Interviewer: The target is a possible transcriptional activator of the LysR family, perhaps just one domain of it: MNYKHLYYFWHVAENGHLTQTAQKLHVSQSALSAQIKQLEEWLGTPLFERTGRKLVLTQAGYIARQYADRIFHEGENLVNQLKQGMDGSDLVVRIGHASTMSRNFVEAFIHELVHQQDVQYRLHSMTPDQLFNELADHQIDIALANTSVRGSDKQLWQSRLLARQPVSVIGPPGRDIEQLTDVALRNNNWVLPPENMPLRAAFDMLSAEYNWQPRVLAEADDMAMLRLLARDTGALAVIPDVVVRDELTSGQLKRYLTLPNVFEHFYAITLKRPFEHPMVAKLLQRFV

The starting design is a 64-residue minibinder: SKLEKYSKIIKRSIRSGMTEDELEDLLLIMFFFLSSSDSGDGPTLDDIISAMEELESFYEEVNR

A model of the two together, with the target as the first chain:
């Protein structure tokens, strides 16, 4: 396979326009088309269909694009790794984080990067499912999530626990709550995670043990939404302290008590590969 | 019983993709509550340990 043919295909697949891509690459449109045609002939299948003046990817074209994305992204990683000390250019670190994750924790993780001169970082907020797809497609170098690698996926991924963050009963000031047994905890409205989340399981056991008789005002599976609901409804919540740090500092919310042995876990997830991104390796070394 | 109740709560969360660290934390909470009973009708230490081992086995089955 001629990788230059794949490179031209890759650029055309991004734009869908031969003329615009030819101009960008400083080649004639006829030369660009010929390079793509040679790739199609070598593969034995068309990668584009013509619909009027536009090129539309075939099914084989979508597969080829996915692989081309990976190939040229790894090529960029190679160049970045080998050129790091030669011209002083910035390394790029691509960080995906779950959209449901605490912004304060993501900020703290990135703060560690700021001490590393000559590093550029790109942040991508995405769903938890997208994190694994983006890692597999080499679109991000590291994922931040509240989950770790599942069973058979450990062949492709590795995960590291970055932090165990304490969880507290949080709410507006003015309640007489100091202990798990306090009557002021009973018969309140609560903002909670859904029943299927581990934090909710801890809450359900605590509330049953101490007879809190909670009323669920709202459920949210998103830490940013839990923060807003806790701030704006007057209800009690169980939230990691880090999520509501600003509200605790300002006094809009009060931490009434920290729940014993209740934590939220934060993970970094990376692809297993022969060479780690040098900045990812350095960052993760601090959490050993 | 409290043992059955807490086991059901933890199982529901296991089905949803709990981590091993989260399981350990929840099992310790359950152990603390069940082992602190003053009642002679509460579960024995062996019963509590057996339930914890069953939950660990269930976790491994779900996450295989």
């Amino acid at each position: 396979m001629n990788y230059k043919h794949l490179y031209y295909f890759w650029h055309v697949a991004e734009n869908g326009h031969l003329t615009q891509t030819a101009q960008k690459l400083h080649v004639s449109q006829s030369a660009l088309s010929a390079q793509i045609k040679q790739l199609e002939e070598w593969l034995g299948t068309p990668l584009f269909e013509r619909t009027g003046r536009k090129l539309v990817l075939t099914q084989a074209g979508y597969i080829a694009r996915q692989y081309a994305d990976r190939i040229f992204h790894e090529g960029e990683n190679l160049v970045n790794q080998l050129k790091q000390g030669m011209d002083g250019s910035d390394l790029v670190v691509r960080i995906g984080h779950a959209s449901t994750m605490s912004r304060n924790f993501v900020e703290a993780f990135i703060h560690e990067l700021v001490h590393q001169q000559d590093v550029q970082y790109r942040l991508h907020s995405m769903t938890p499912d997208q994190l694994f797809n983006e890692l597999a497609d080499h679109q991000i170098d590291i994922a931040l999530a509240n989950t770790s690698v599942r069973g058979s996926d450990k062949q492709l991924w590795q995960s590291r626990l970055l932090a165990r963050q304490p969880v507290s009963v949080i709410g507006p000031p003015g309640r007489d709550i100091e202990q798990l047994t306090d009557v002021a905890l009973r018969n309140n409205n609560w903002v909670l995670p859904p029943e299927n989340m581990p934090l909710r399981a801890a809450f359900d056991m605590l509330s049953a043990e101490y007879n809190w008789q909670p009323r669920v005002l709202a459920e949210a599976d998103d830490m940013a939404m839990l923060r807003l609901l806790a701030r704006d409804t007057g209800a009690l919540a169980v939230i990691p302290d880090v999520v509501v740090r600003d509200e605790l500092t300002s006094g809009q919310l009060k931490r009434y008590l920290t729940l014993p042995n209740v934590f939220e876990h934060f993970y970094a997830i990376t692809l297993k590969r022969p060479f780690e991104h040098p900045m990812v390796a350095k960052l993760l070394q601090r959490f050993v | 019983s409290k043992l059955e109740k807490y086991s059901k709560i933890i199982k529901r969360s296991i089905r949803s993709g709990m981590t091993e660290d989260e399981l350990e934390d929840l099992l310790l909470i359950m152990f603390f509550f069940l082992s602190s009973s003053d009642s002679g009708d509460g579960p024995t230490l062996d019963d509590i340990i057996s339930a914890m081992e069953e939950l660990e086995s269930f976790y491994e089955e779900v996450n295989r």

How does it sit?

Designer: Two binder helices and their connecting loop cover the target's helical stretch from P198 to E209 and nearby loops. The binder's Y6, I9, I10, L26, I29 and F33 gather around target M205. Binder K2 forms a salt bridge with target E209, and binder R12 with E195 and D204. Every structure and outcome here is a model's prediction, not a laboratory measurement.

Interviewer: Binder I9 rests against target A201, D204 and M205. Is the I9→V variant predicted to bind more weakly than the starting design, or more strongly?

Designer: Much more weakly, the prediction says, with no reliable pose. Valine is one carbon shorter, which may loosen the packing in this particular setting.

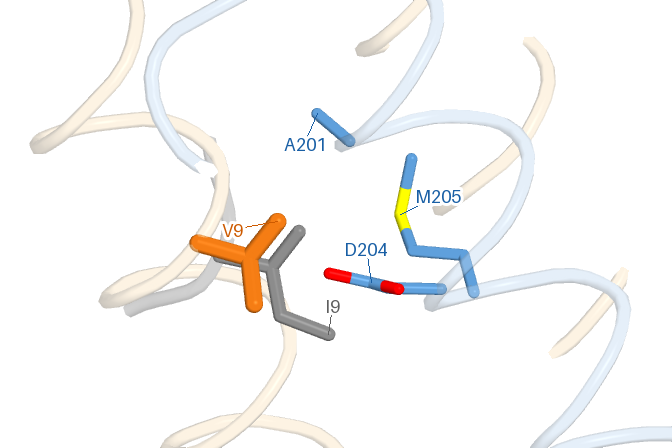
I9→V beside target A201, D204 and M205, with the old side chain gray, the new one orange and target residues blue. These views use one predicted model apiece and draw its polar contacts as dashes; a bond that most other predictions lack is treated as absent in the text.

Interviewer: Next come Y6→N, T19→L and D21→W. Y6 touches target M205 and hydrogen-bonds to E209. T19 and D21 hydrogen-bond to target Y267 and touch T147 and H265, respectively. Does this strengthen or weaken the complex?

Designer: It weakens the predicted complex greatly, leaving its arrangement uncertain. Losing an aromatic ring and polar contacts could both matter, but the mutations can't be separated.

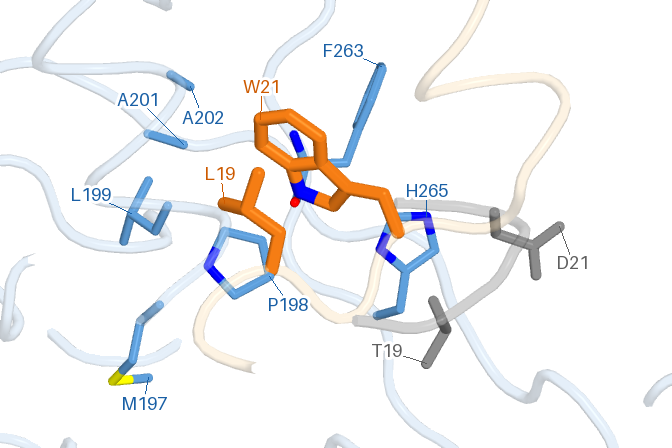
D21→W and T19→L laid onto the earlier pose, near target P198, F263 and H265.

Interviewer: Binder S16 lies against target N196. I'm tempted to drop S16→A from the panel. Would I miss a better predicted binder?

Designer: No, predicted binding declines, and no dependable pose emerges. Alanine removes a hydroxyl, but the original contacts don't show why that matters.

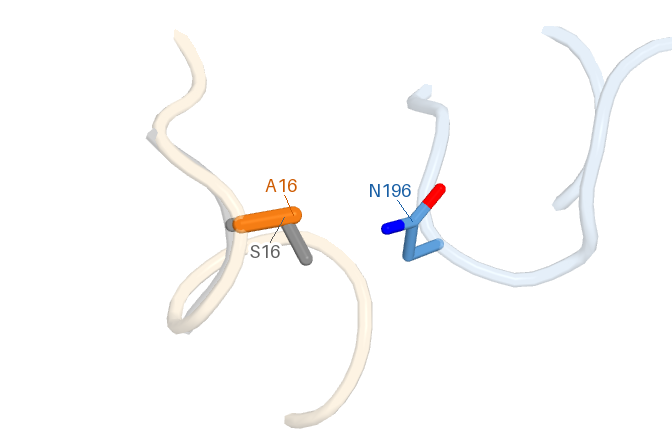
S16→A beside target N196.

Interviewer: Take L26→F, L28→F and F33→M. L26 touches target P198, A201, A202 and M205; L28 touches N261; F33 touches M205, L206, E209 and Y210. Tell me if these compromise predicted binding.

Designer: Yes, severely, in the model, which can't settle on a placement. The new rings may crowd the interface, or methionine may replace F33's flat surface poorly.

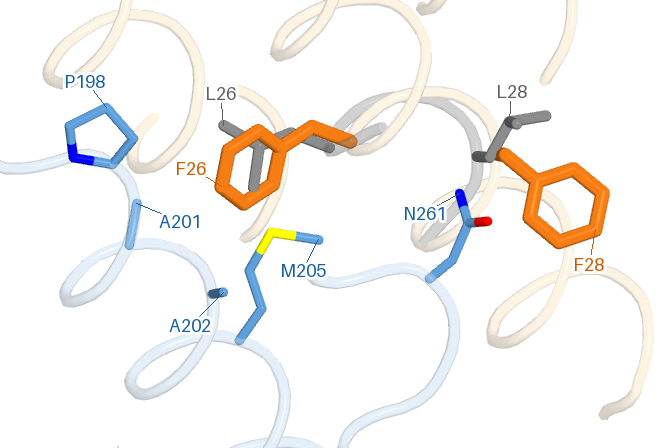
L26→F and L28→F near target P198, A201, A202, M205 and N261.

Interviewer: Now Y6→W, S16→V and L26→Y, at positions facing target M205 and E209, N196, and the P198 to M205 patch, respectively. Is the expected binding weaker or stronger?

Designer: Far weaker, most likely, with no trustworthy pose. Each side chain grows, so crowding is plausible, though I can't single one out.

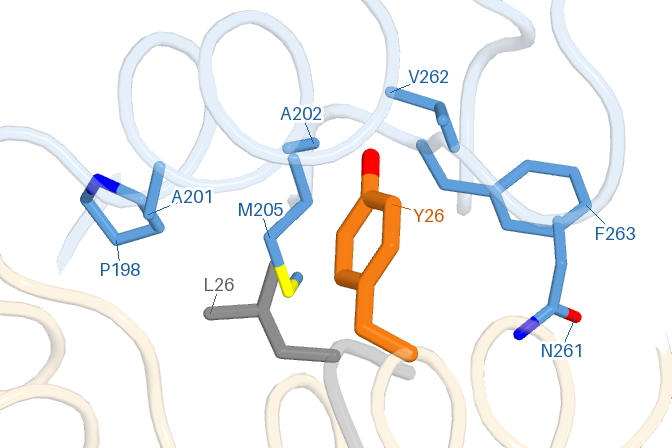
L26→Y laid onto the earlier pose, near target P198, A201, A202 and M205.

Interviewer: Binder E24, in the second helix, has no consistent target contact. Does E24→F strengthen or weaken the complex?

Designer: It weakens it, by prediction, and the pose becomes uncertain. A charge gives way to a hydrophobic ring, but the contacts offer no explanation.

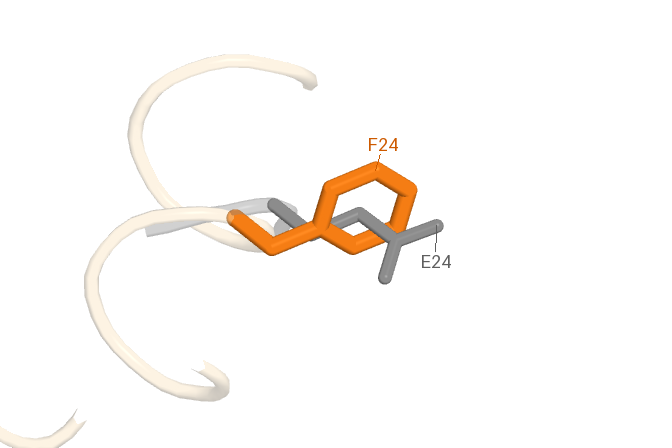
E24→F, with no target residue close enough to draw.

Interviewer: Consider I9→V, I10→M and I29→V. All these isoleucines touch target M205, with I9 also reaching A201 and D204, and I29 reaching N261. Would skipping this variant cost me a better predicted binder?

Designer: No, expected binding falls sharply, with no clear placement. Reshaping so much packing around M205 may be disruptive, although I9→V alone already does badly in this background.

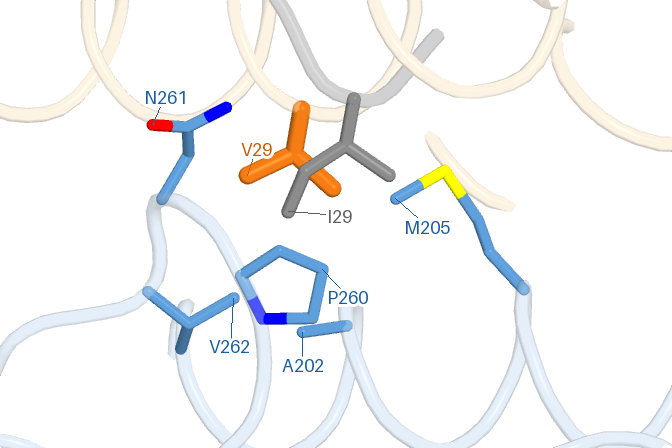
I29→V near target A202, M205, N261 and V262.

Interviewer: Then I9→V, S16→A and E24→F together. I9 touches target A201, D204 and M205, S16 touches N196, and E24 has no steady partner. Is modelled binding compromised?

Designer: No, it is predicted to be much stronger, and this becomes the working design. The pose shifts. V9 keeps the same partners, A16 meets target E195 as well as N196, and F24 just grazes R150. Binder S13 moves its hydrogen bond from the backbone of N196 to that of E195. K2 and Y6 gain packing against E209, while T19 loses T147 and Y267.

Each mutation hurts alone, so the gain depends on combining them. Perhaps the smaller side chains together let the first helix reseat; F24's role is unclear.

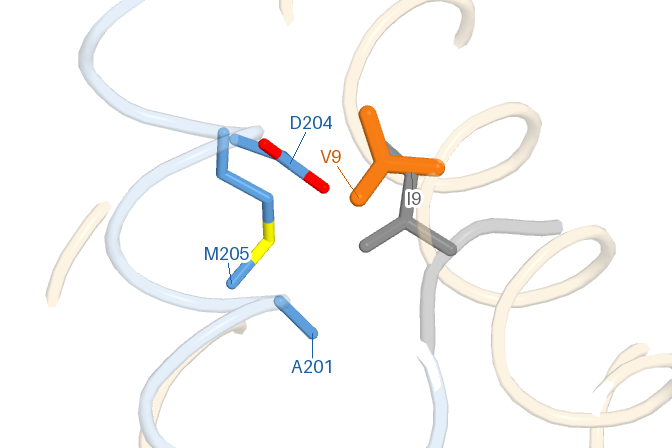
I9→V beside target A201, D204 and M205.

Interviewer: In that pose, binder L26 rests on target A201. Is the L26→A variant predicted to bind more weakly than the working design, or more strongly?

Designer: More strongly, the prediction says, so it joins the working design. A26 only brushes target P198, A201 and M205. Binder D25 and I29 now reach P198, while M18 trades P198 for N196. I infer that removing bulk lets the neighbors settle against the target.

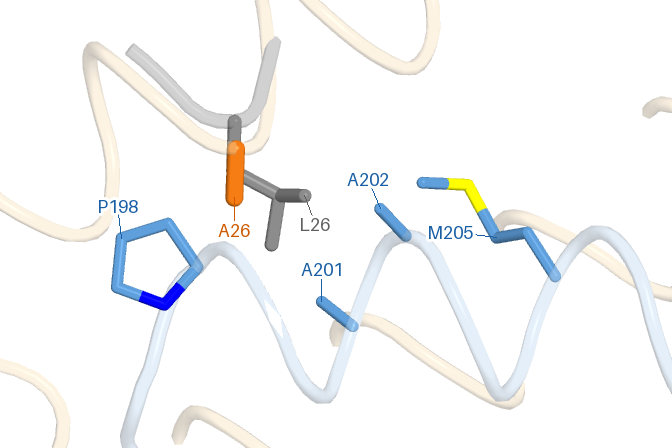
L26→A near target P198, A201, A202 and M205.

Interviewer: Next are Y6→V, A16→N and G17→L. Y6 lies against target M205 and E209, hydrogen-bonding to the latter. A16 touches E195 and N196, and G17 skims N196. Do they strengthen or weaken the complex?

Designer: They weaken it greatly in the prediction, leaving no reliable pose. Valine lacks tyrosine's reach, and larger residues at 16 and 17 may crowd the target or strain the binder's loop.

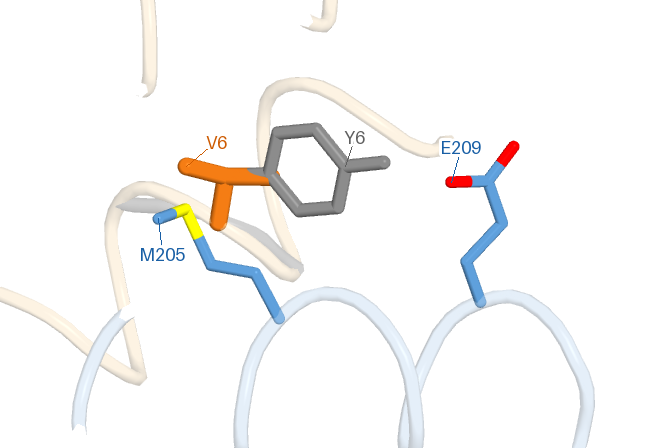
Y6→V laid onto the earlier pose, beside target M205 and E209.

Interviewer: What about Y6→W, I10→M and A26→S? Y6 contacts target M205 and E209. I10 and A26 lightly touch A201 and M205, and A26 also P198. Would dropping this mean missing a better predicted binder?

Designer: No, computed binding is far worse, and the placement is unresolved. Tryptophan may fit poorly, or serine's hydroxyl may dislike the nonpolar patch; no mutation is isolated.

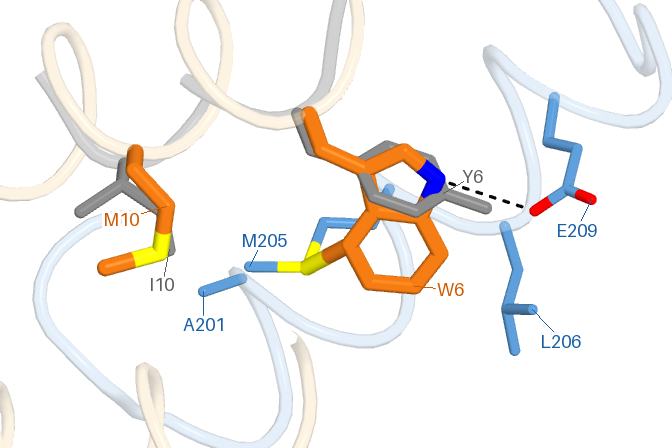
Y6→W and I10→M near target A201, M205, L206 and E209.

Interviewer: Now R12→E, E22→R and A26→K. R12 forms salt bridges with target E195 and D204, E22 touches P198, and A26 grazes P198, A201 and M205. Tell me if these compromise expected binding.

Designer: Yes, heavily, according to the model, which finds no convincing pose. Glutamate at 12 would face acidic partners, and lysine at 26 would bring bulk and charge to a nonpolar surface. Either might contribute.

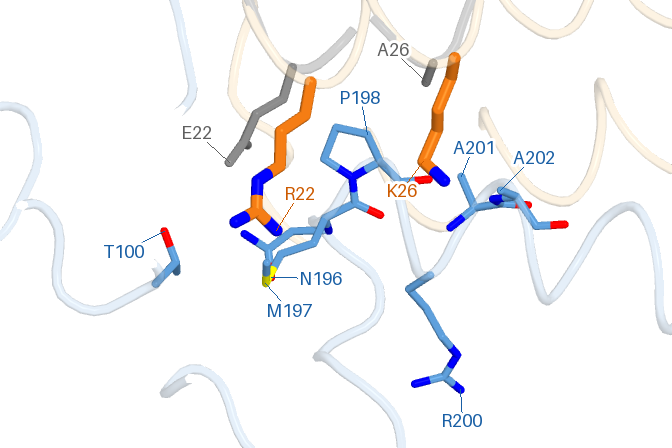
E22→R and A26→K laid onto the earlier pose, near target N196, P198, R200 and A201.

Interviewer: Take K2→Y, D21→E and E22→D. K2 forms a salt bridge with target E209, D21 touches T147, and E22 touches P198. Is the computed binding weaker or stronger?

Designer: Much weaker, most likely, without a dependable pose. Tyrosine can't make that salt bridge, but the altered lengths of the acids could matter too.

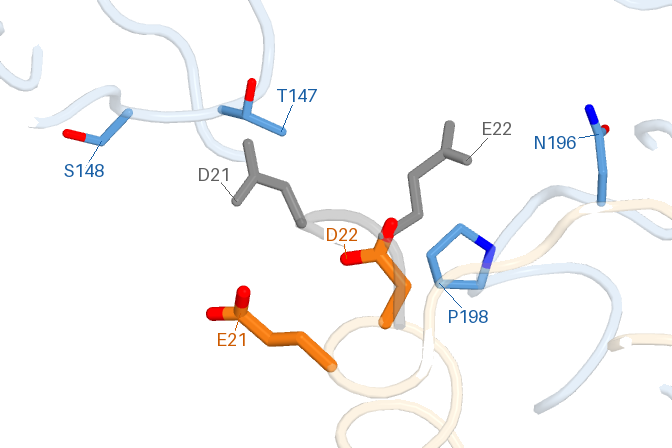
E22→D and D21→E near target T147, S148, N196 and P198.

Interviewer: And Y6→F, D21→E and D25→E? Y6 touches target M205 and hydrogen-bonds to E209, D21 touches T147, and D25 touches P198. Do they strengthen or weaken the complex?

Designer: They weaken it, as modelled. F6 still lies against M205 and E209 but loses the hydrogen bond. E21 only grazes T147, while E25 keeps P198. The missing hydroxyl is a plausible cause, though not an isolated one.

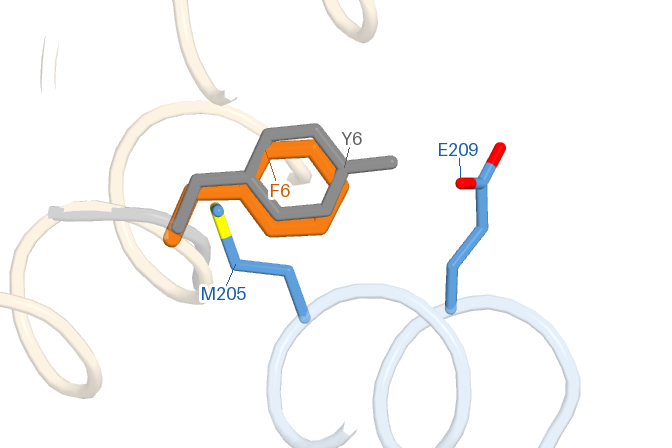
Y6→F beside target M205 and E209.

Interviewer: Which design comes out best?

Designer: The one carrying I9→V, S16→A, E24→F and L26→A. It has a confidently modelled interface and is predicted to bind far better than the start: SKLEKYSKVIKRSIRAGMTEDELFDALLIMFFFLSSSDSGDGPTLDDIISAMEELESFYEEVNR

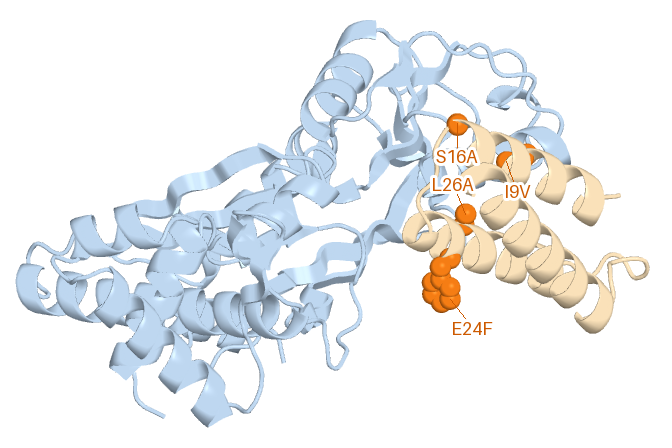
The final complex, with the target pale blue, the binder pale orange and side chains that differ from the start as orange spheres.

Interviewer: So what does this target want?

Designer: The predictions favor hydrophobic packing around target M205, from binder Y6, V9, I29, M30 and F33, with F32 against N261. Around that core, they favor positive K2 facing E209, positive R12 facing E195 and D204, and hydroxyls on Y6 and S13 bonding to E209 and the E195 backbone. Binder D21 meets T147, while E22 and D25 lie against P198.

Alanine suits position 26, and smaller residues at 9 and 16 help when combined with F24, though none of that trio helps alone. The predictions discourage replacing Y6, removing those positive charges, or putting bulky or polar residues at 26, although these warnings all rest on variants with several mutations.